# Shaping a nanobody interface on a Chloroflexota MutT

The site on this target, the NUDIX-family 8-oxo-dGTP pyrophosphatase MutT from Chloroflexota, poses a problem of mixed chemistry. Leucines and valines lie among glutamates, aspartates and basic residues, spread over a helix, a strand and neighboring loops. A binder must cover the nonpolar surface while compensating any charged groups it takes out of water.

Target sequence: MNSVGQKFIRHFTATGFVVNNNSLLLHWHSKVKAWLPPGGHIERNEDPTEALLREVLEETGLVVEILQSEHNLGFEYPKQIPPPFTILIEDINDNEIGEHQHIDMIYFCTPTRHKDVFTDLNPGWLWVKKEDLDKGLPLKNHKGDLDIPPEDVLILASHAFKAVNLIG

Starting nanobody (VHH): EVQLVESGGGLVQAGGSLRLFCAASGFTYSSSISAWLRQAPGKRREWVALIYGPIFQSYADSVKDRFTISRDNAKNTVSLQMNSLKPEDTAIYFCARLKNSFRWLWGQGTQVTVSS

This is the structural model for those sequences.
């Protein structure tokens, strides 16, 4: 298909790298066929931090908090929200809308530290040990297939572990 | 110190309704996200409902179409209307509000008991 005159589709998304006990939260995404962290589209009138916290809670059942930003400038006005760790442009092809891109805002998170809050993970979510990710060990999905997480997930996971260890 | 206080819990027969309220004491906060969670005996706390942004609500599948979360900015409260209650809805219900996109504030909870 010729790109001349064709509209270019981009969606804004937020993705959360949730770290706990030296482990990263991943699931097998059946549509993308990859081990991915939680995340999803930023809805109309939603800011990226709202979208992230909502998507993580809805998808995984966990109540999480975004790692405190070193860029807190002390605004009373306008309201400052945490910037993402980085922003990625990802090429996506799905059955409903075909080829498009996600502008994906990456956040690092930990489960809430409130003493009385213990939530169960929704089915399909796994805590994957840092050591296993570092070794490139394949993970088994629900069908018994073995796959390693995508390279960008592994790179971001390494940064997420470093970020949590620096504050901890 | 800012605290959240839940109210409106109690005993109700199956099929009945209750309305829970969550009030903030000690501050006025323009919260972007408020949530209700619940904890049944012997179970871990689970998410029930979210309200975020000006018009968005989201619900756990187990309560969808029976529960409604709403916000009253004038009273600085969040409420949960619970209809068609079932014995499995028996739990301590906790409200939570996001503070500064970093931390959740929690209430102490209110007991809801649904008799068969």
């Amino acid at each position: 298909m010729n790109s001349v005159g064709q509209k270019f589709i981009r969606h804004f998304t937020a993705t959360g790298f949730v770290v706990n006990n030296n482990s990263l939260l991943l699931h097998w995404h059946s549509k993308v066929k990859a081990w991915l962290p939680p995340g999803g589209h930023i809805e109309r009138n939603e800011d990226p931090t709202e979208a992230l916290l909502r998507e993580v809670l809805e998808e995984t059942g966990l109540v999480v908090e975004i790692l405190q930003s070193e860029h807190n400038l002390g605004f009373e006005y306008p309201k400052q929200i945490p910037p993402p760790f980085t922003i990625l442009i990802e090429d996506i092809n799905d059955n409903e809308i075909g080829e498009h891109q996600h502008i994906d805002m990456i956040y690092f998170c930990t489960p809430t530290r409130h003493k009385d809050v213990f939530t169960d993970l929704n089915p399909g979510w796994l805590w994957v040990k840092k050591e296993d990710l570092d070794k490139g060990l394949p993970l088994k999905n629900h069908k018994g297939d073995l796959d390693i997480p995508p390279e960008d997930v592994l790179i971001l996971a390494s940064h997420a572990f470093k970020a949590v260890n620096l504050i901890g | 110190e800012v605290q959240l206080v839940e109210s409106g819990g109690g005993l109700v027969q199956a099929g009945g309704s209750l309305r829970l309220f969550c009030a903030a004491s000690g501050f006025t906060y323009s919260s972007s996200i408020s949530a209700w969670l619940r904890q049944a005996p012997g179970k871990r706390r689970e998410w029930v409902a979210l309200i975020y942004g000006p018009i968005f609500q989201s619900y756990a599948d187990s309560v969808k179409d029976r529960f409604t979360i709403s916000r009253d900015n004038a009273k600085n409260t969040v409420s949960l209307q619970m209809n068609s209650l079932k014995p499995e809805d028996t739990a301590i219900y906790f409200c939570a509000r996001l503070k500064n996109s970093f931390r959740w504030l929690w209430g102490q909870g209110t007991q809801v008991t649904v008799s068969s």

Every structure and outcome here comes from a computational prediction, with no experimental measurement behind it. Residues are numbered sequentially along each chain, not by an antibody convention. Each step makes a substitution in the baseline, the best design so far.

## 1. W104P

W104P, in CDR3, is predicted to be severely damaging. The binder's Trp104 lies against target Val63 and Glu65, hydrogen-bonds to the Val64 backbone, and bonds to Glu65 through its own backbone. Proline removes both the indole and the backbone NH, and either loss could matter. The variant cannot be placed reliably, and Trp104 stays.

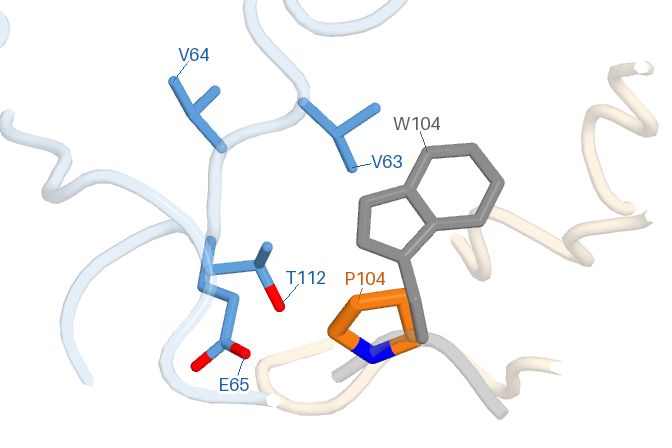
W104P, with the old side chain in gray, the new one in orange, and target Val63, Val64 and Glu65 in blue. Only one of the repeated predictions is pictured each time, with dashes for its possible hydrogen bonds; a bond that most other predictions lack is treated as absent in the text.

## 2. W104Q

With W104Q, the modelled interface deteriorates sharply, and no dependable binding mode emerges. Glutamine keeps the backbone NH and can donate a side-chain hydrogen bond, so proline's unusual backbone cannot explain both results. The likelier common cause is loss of the broad aromatic surface beside target Val63. The baseline is unchanged.

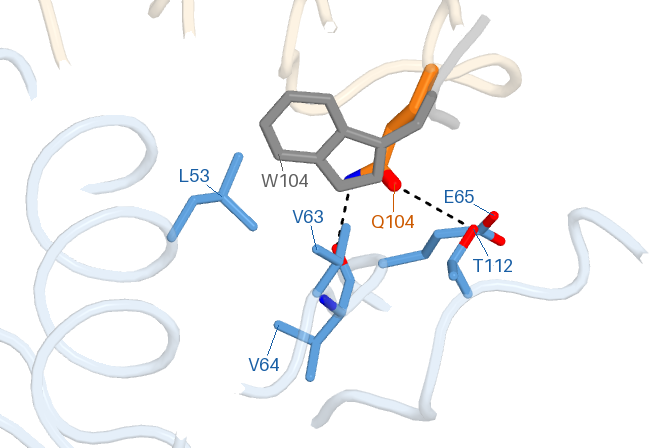
W104Q beside target Leu53, Val63, Val64 and Glu65.

## 3. L50F

L50F, in CDR2, is computed to be strongly unfavorable. The binder's Leu50 rests on Arg54 and Leu57 of the target helix. Phenylalanine is also hydrophobic, which points to size or shape as the difficulty, though the variant's position is too uncertain to show this. Leucine is retained.

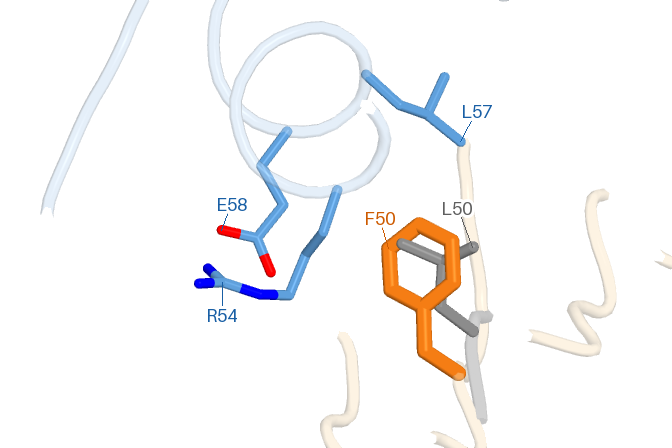
L50F with target Arg54, Leu57 and Glu58.

## 4. K99D

The CDR3 substitution K99D is predicted to improve binding and enters the baseline. Neither residue makes a steady contact with the target, but its neighbors shift. Binder Ser101 gains a backbone hydrogen bond to target Gln68, binder Phe102 trades target Gln68 for Ile81, and binder Ile33 loosens from target Glu50.

Adding negative charge near an acidic site is hardly an obvious gain, so the effect may be indirect, through the conformation of CDR3.

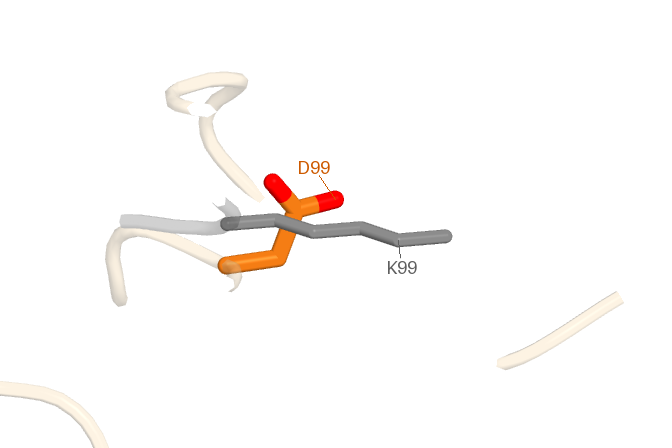
K99D, with no target residue near enough to be drawn.

## 5. F56Y

F56Y, in CDR2, makes the design less likely to bind, by the model. The phenylalanine contacts target Arg44, whereas the tyrosine lies against Glu43. The added hydroxyl finds no hydrogen-bond partner on the target, but this small shift does not clearly explain the loss. Phe56 remains.

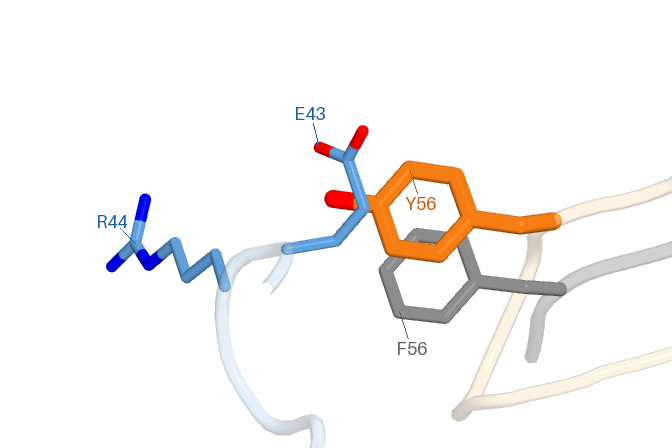
F56Y next to target Glu43 and Arg44.

## 6. G53T

G53T is predicted to impair binding greatly and is dropped. This CDR2 glycine only grazes target Glu50, and threonine only grazes Asn45, but the adjacent binder Pro54 loses its packing against that asparagine. Glycine may permit a turn that a β-branched residue cannot easily adopt.

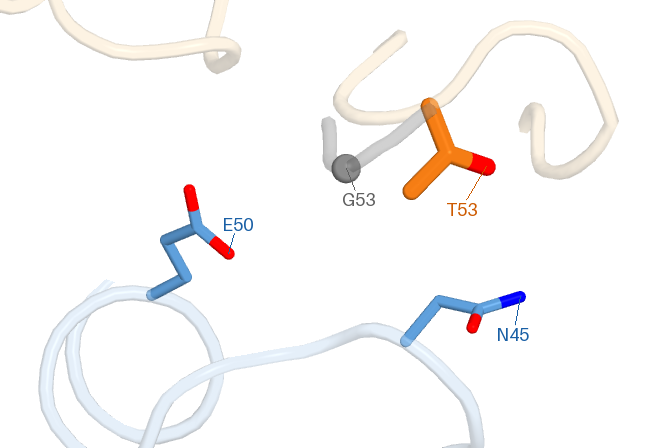
G53T near target Asn45 and Glu50.

## 7. S58K

The modelled interface deteriorates markedly with S58K, in CDR2. Serine hydrogen-bonds to target Glu58. Lysine gives this up for a salt bridge with target Glu43, while bringing its positive charge close to target Arg54. Repulsion and the lost bond plausibly outweigh the new ion pair, and the baseline keeps serine.

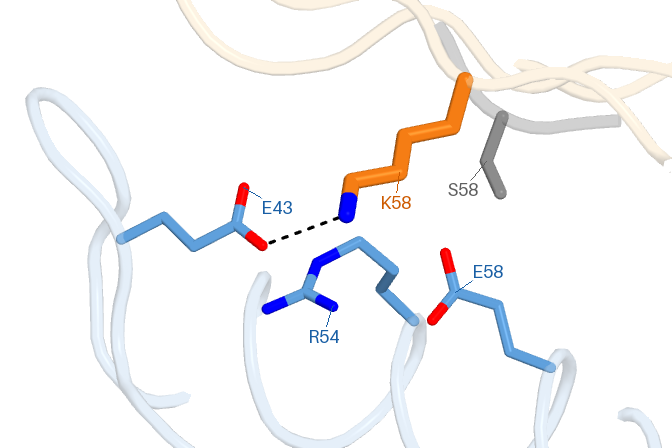
S58K among target Glu43, Arg54 and Glu58.

## 8. W104P

W104P, now in the baseline carrying Asp99, is again computed to be highly unfavorable. The tryptophan's contacts along target Val63, Val64 and Glu65 give way to an uncertain placement of the binder. Whatever K99D does for CDR3, it does not appear to make Trp104 dispensable, and proline is rejected.

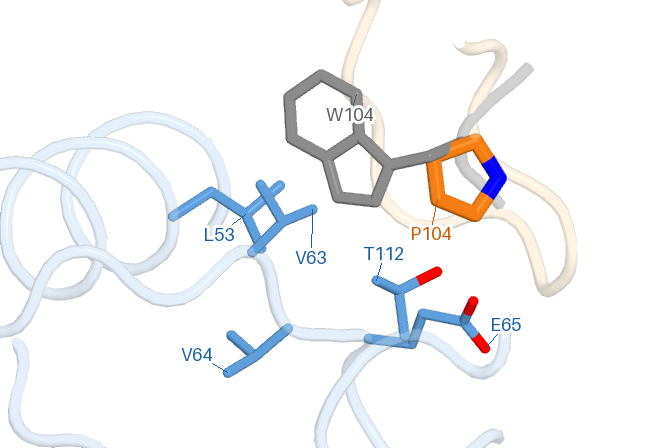
W104P with target Leu53, Val63, Val64 and Glu65.

## 9. I33L

I33L, in CDR1, is predicted to be advantageous and is carried forward. Isoleucine merely brushes target Glu50, Leu53 and Arg54, while leucine settles against them. Moving the branch one carbon outward seems to let the same volume fit the helix better.

Elsewhere, binder Trp47 gains a hydrogen bond to the target's Leu57 backbone, and binder Leu50 and Ser58 pack against target Glu58. In exchange, Leu50 leaves target Arg54, and binder Trp104 loses its packing and backbone bond with target Glu65. The benefit may therefore reflect a wider reseating.

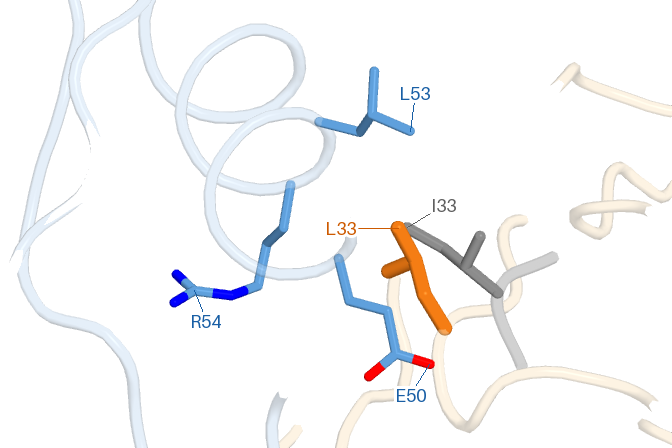
I33L against target Glu50, Leu53 and Arg54.

## 10. F102Y

With F102Y, in CDR3, the modelled interface improves, giving a new baseline. Phenylalanine contacts target Thr49, Ile81 and Pro82. Tyrosine keeps these, hydrogen-bonds to target Asp47 and Lys79, and extends its packing over those residues, Glu50 and Leu53. Binder Ser58 loses its packing against target Glu58 but keeps the hydrogen bond.

Tyrosine appears well matched to this patch, offering a ring to the nonpolar residues and a hydroxyl, both donor and acceptor, to the charged ones.

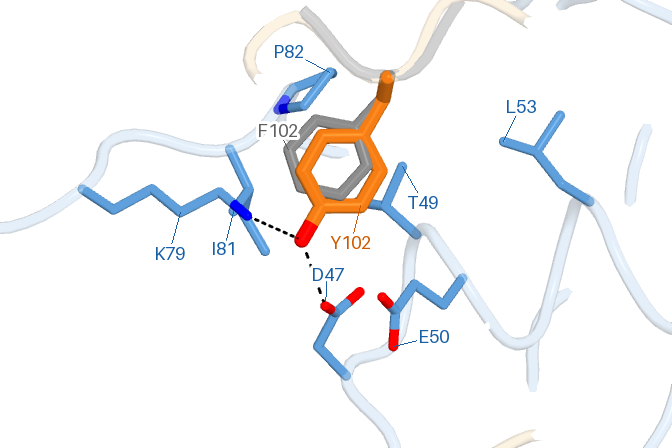
F102Y with target Asp47, Thr49, Lys79, Ile81 and Pro82.

## 11. S58Q

S58Q is predicted to be tolerated, with essentially no change. Glutamine replaces serine's hydrogen bond to target Glu58 with packing, and binder Tyr52 picks up target Glu46. That hydrogen bond thus seems replaceable, which makes charge or reach the likelier problem with lysine here. Without a gain, Ser58 stays.

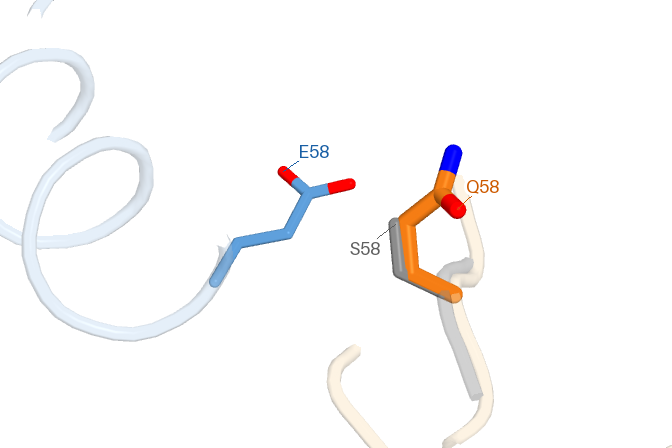
S58Q beside target Glu58.

## 12. Y52F

Y52F, in CDR2, is computed to be unfavorable and is not kept. Tyrosine lies against target Arg54, whereas phenylalanine moves to Asn45, Glu46 and Glu50. Binder Leu50 and Phe56 take up packing on Arg54, but hydrogen bonds disappear from binder Ser32 to target Glu50, and from binder Arg45 and Trp47 to the target backbone at Asp116 and Leu57, respectively.

Although the hydroxyl has no hydrogen bond to the target, it may help position the ring and, through it, the wider interface.

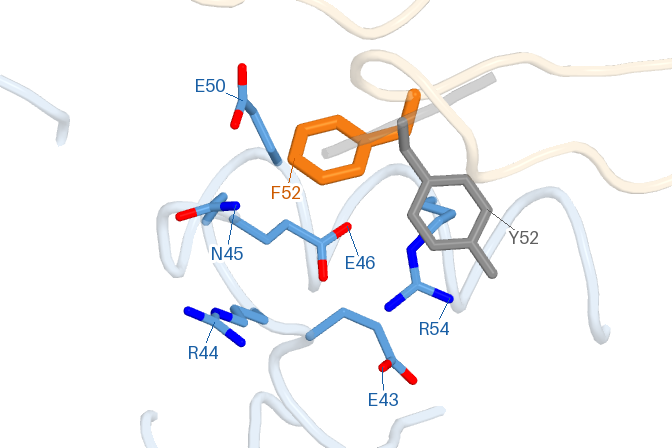
Y52F among target Asn45, Glu46, Glu50 and Arg54.

## 13. L98F

By the model, L98F in CDR3 leaves the nanobody less likely to bind. Leucine contacts target Leu53, and phenylalanine also reaches Thr49 and Glu50. Binder Trp104 gains contact with Leu53 as binder Leu33 loses it, while binder Ser101 and Tyr102 lose their hydrogen bonds to target Gln68 and Asp47, respectively. The ring probably gains surface by displacing well-placed neighbors. Leu98 is retained.

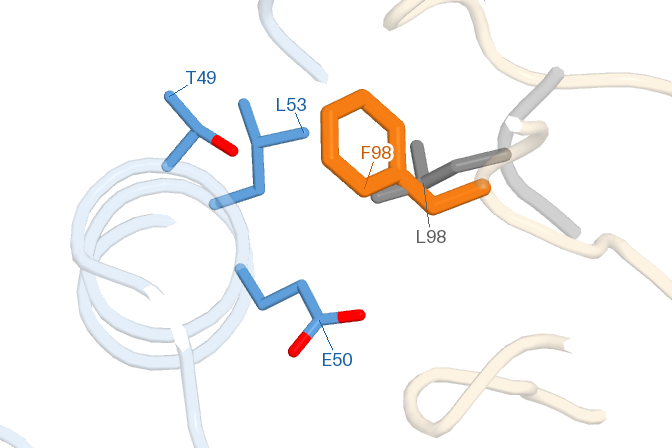
L98F with target Thr49, Glu50 and Leu53.

## 14. Y102W

Y102W is predicted to be very damaging. Tryptophan contacts target Gln80, Ile81 and Pro82, but abandons the helix and the hydrogen bonds to Asp47 and Lys79. A regained contact between binder Arg103 and target Glu65 evidently does not compensate. The indole seems unable to fit where the phenol does, and tyrosine stays.

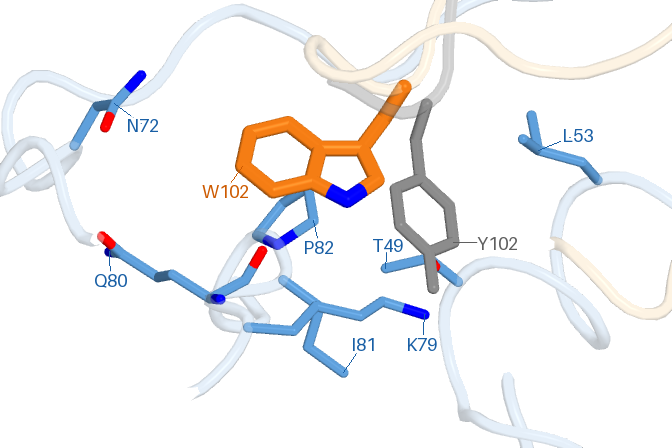
Y102W near target Lys79, Gln80, Ile81 and Pro82.

## 15. L50F

Repeated on the present baseline, L50F is predicted to impair binding severely and is discarded. This time the variant can be placed: the ring keeps leucine's contacts with target Leu57 and Glu58 and adds Arg54. Other contacts appear, including binder Leu37 with target Leu57, but binder Leu33 leaves target Leu53, and the binder's framework Arg44 exchanges target Phe118 and Thr119 for Pro123. Such distant changes suggest that the extra bulk shifts the whole nanobody.

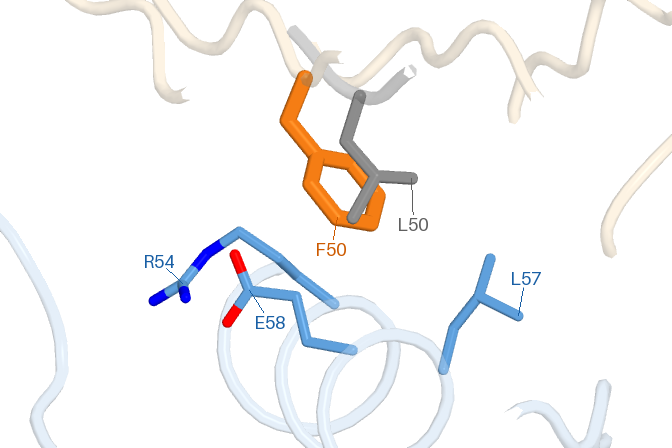
L50F against target Arg54, Leu57 and Glu58.

## 16. L33Y

L33Y is computed to be strongly unfavorable, so the baseline stands. Leucine fits against target Leu53 and Arg54, while the tyrosine variant has no trustworthy bound arrangement. Given that even isoleucine and leucine differ here, a long, rigid ring probably exceeds the available space.

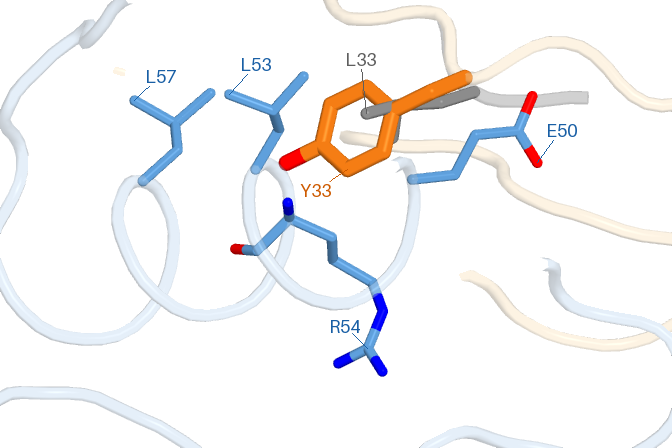
L33Y laid onto the baseline's pose, with target Glu50, Leu53, Arg54 and Leu57.

## What this target wants from a binder

The best design is K99D+I33L+F102Y, which has a confidently modelled interface and is predicted to bind far better than the start.

Final sequence: EVQLVESGGGLVQAGGSLRLFCAASGFTYSSSLSAWLRQAPGKRREWVALIYGPIFQSYADSVKDRFTISRDNAKNTVSLQMNSLKPEDTAIYFCARLDNSYRWLWGQGTQVTVSS

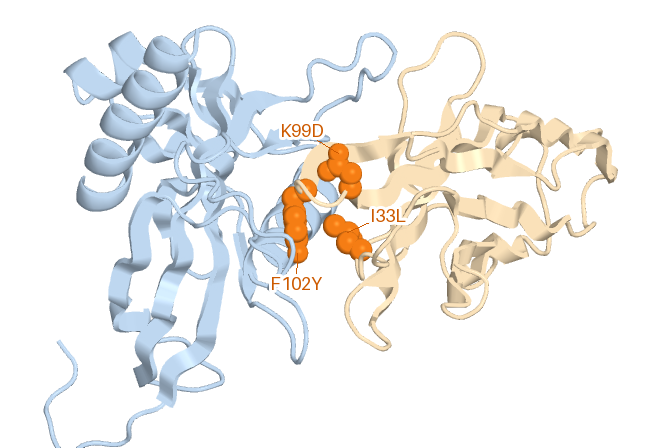
The final complex, with the target in pale blue, the binder in pale orange and the K99D+I33L+F102Y side chains as orange spheres.

The predictions favor leucines at binder positions 33, 50 and 98, covering the target helix around Leu53 and Leu57. They favor aromatics at particular places: Trp104 beside target Val63 and Val64, Tyr52 against target Arg54, and Tyr102 bridging target Asp47 and Lys79. The binder's Gly53 and Phe56 are preferred to the alternatives tried, position 58 accepts neutral serine or glutamine, and Asp99 appears to help indirectly.

In the final model, binder Ser31 and Ser32 also hydrogen-bond to target Glu50, and framework Arg44, Arg45, Trp47 and Trp106 extend the interface, although no step tests them.

The predictions argue against aromatic bulk at the leucine positions, tryptophan at 102, lysine at 58, threonine at 53, and proline or glutamine at 104. On this site, they favor side chains that fit without dislodging their neighbors over those that simply touch more of the target.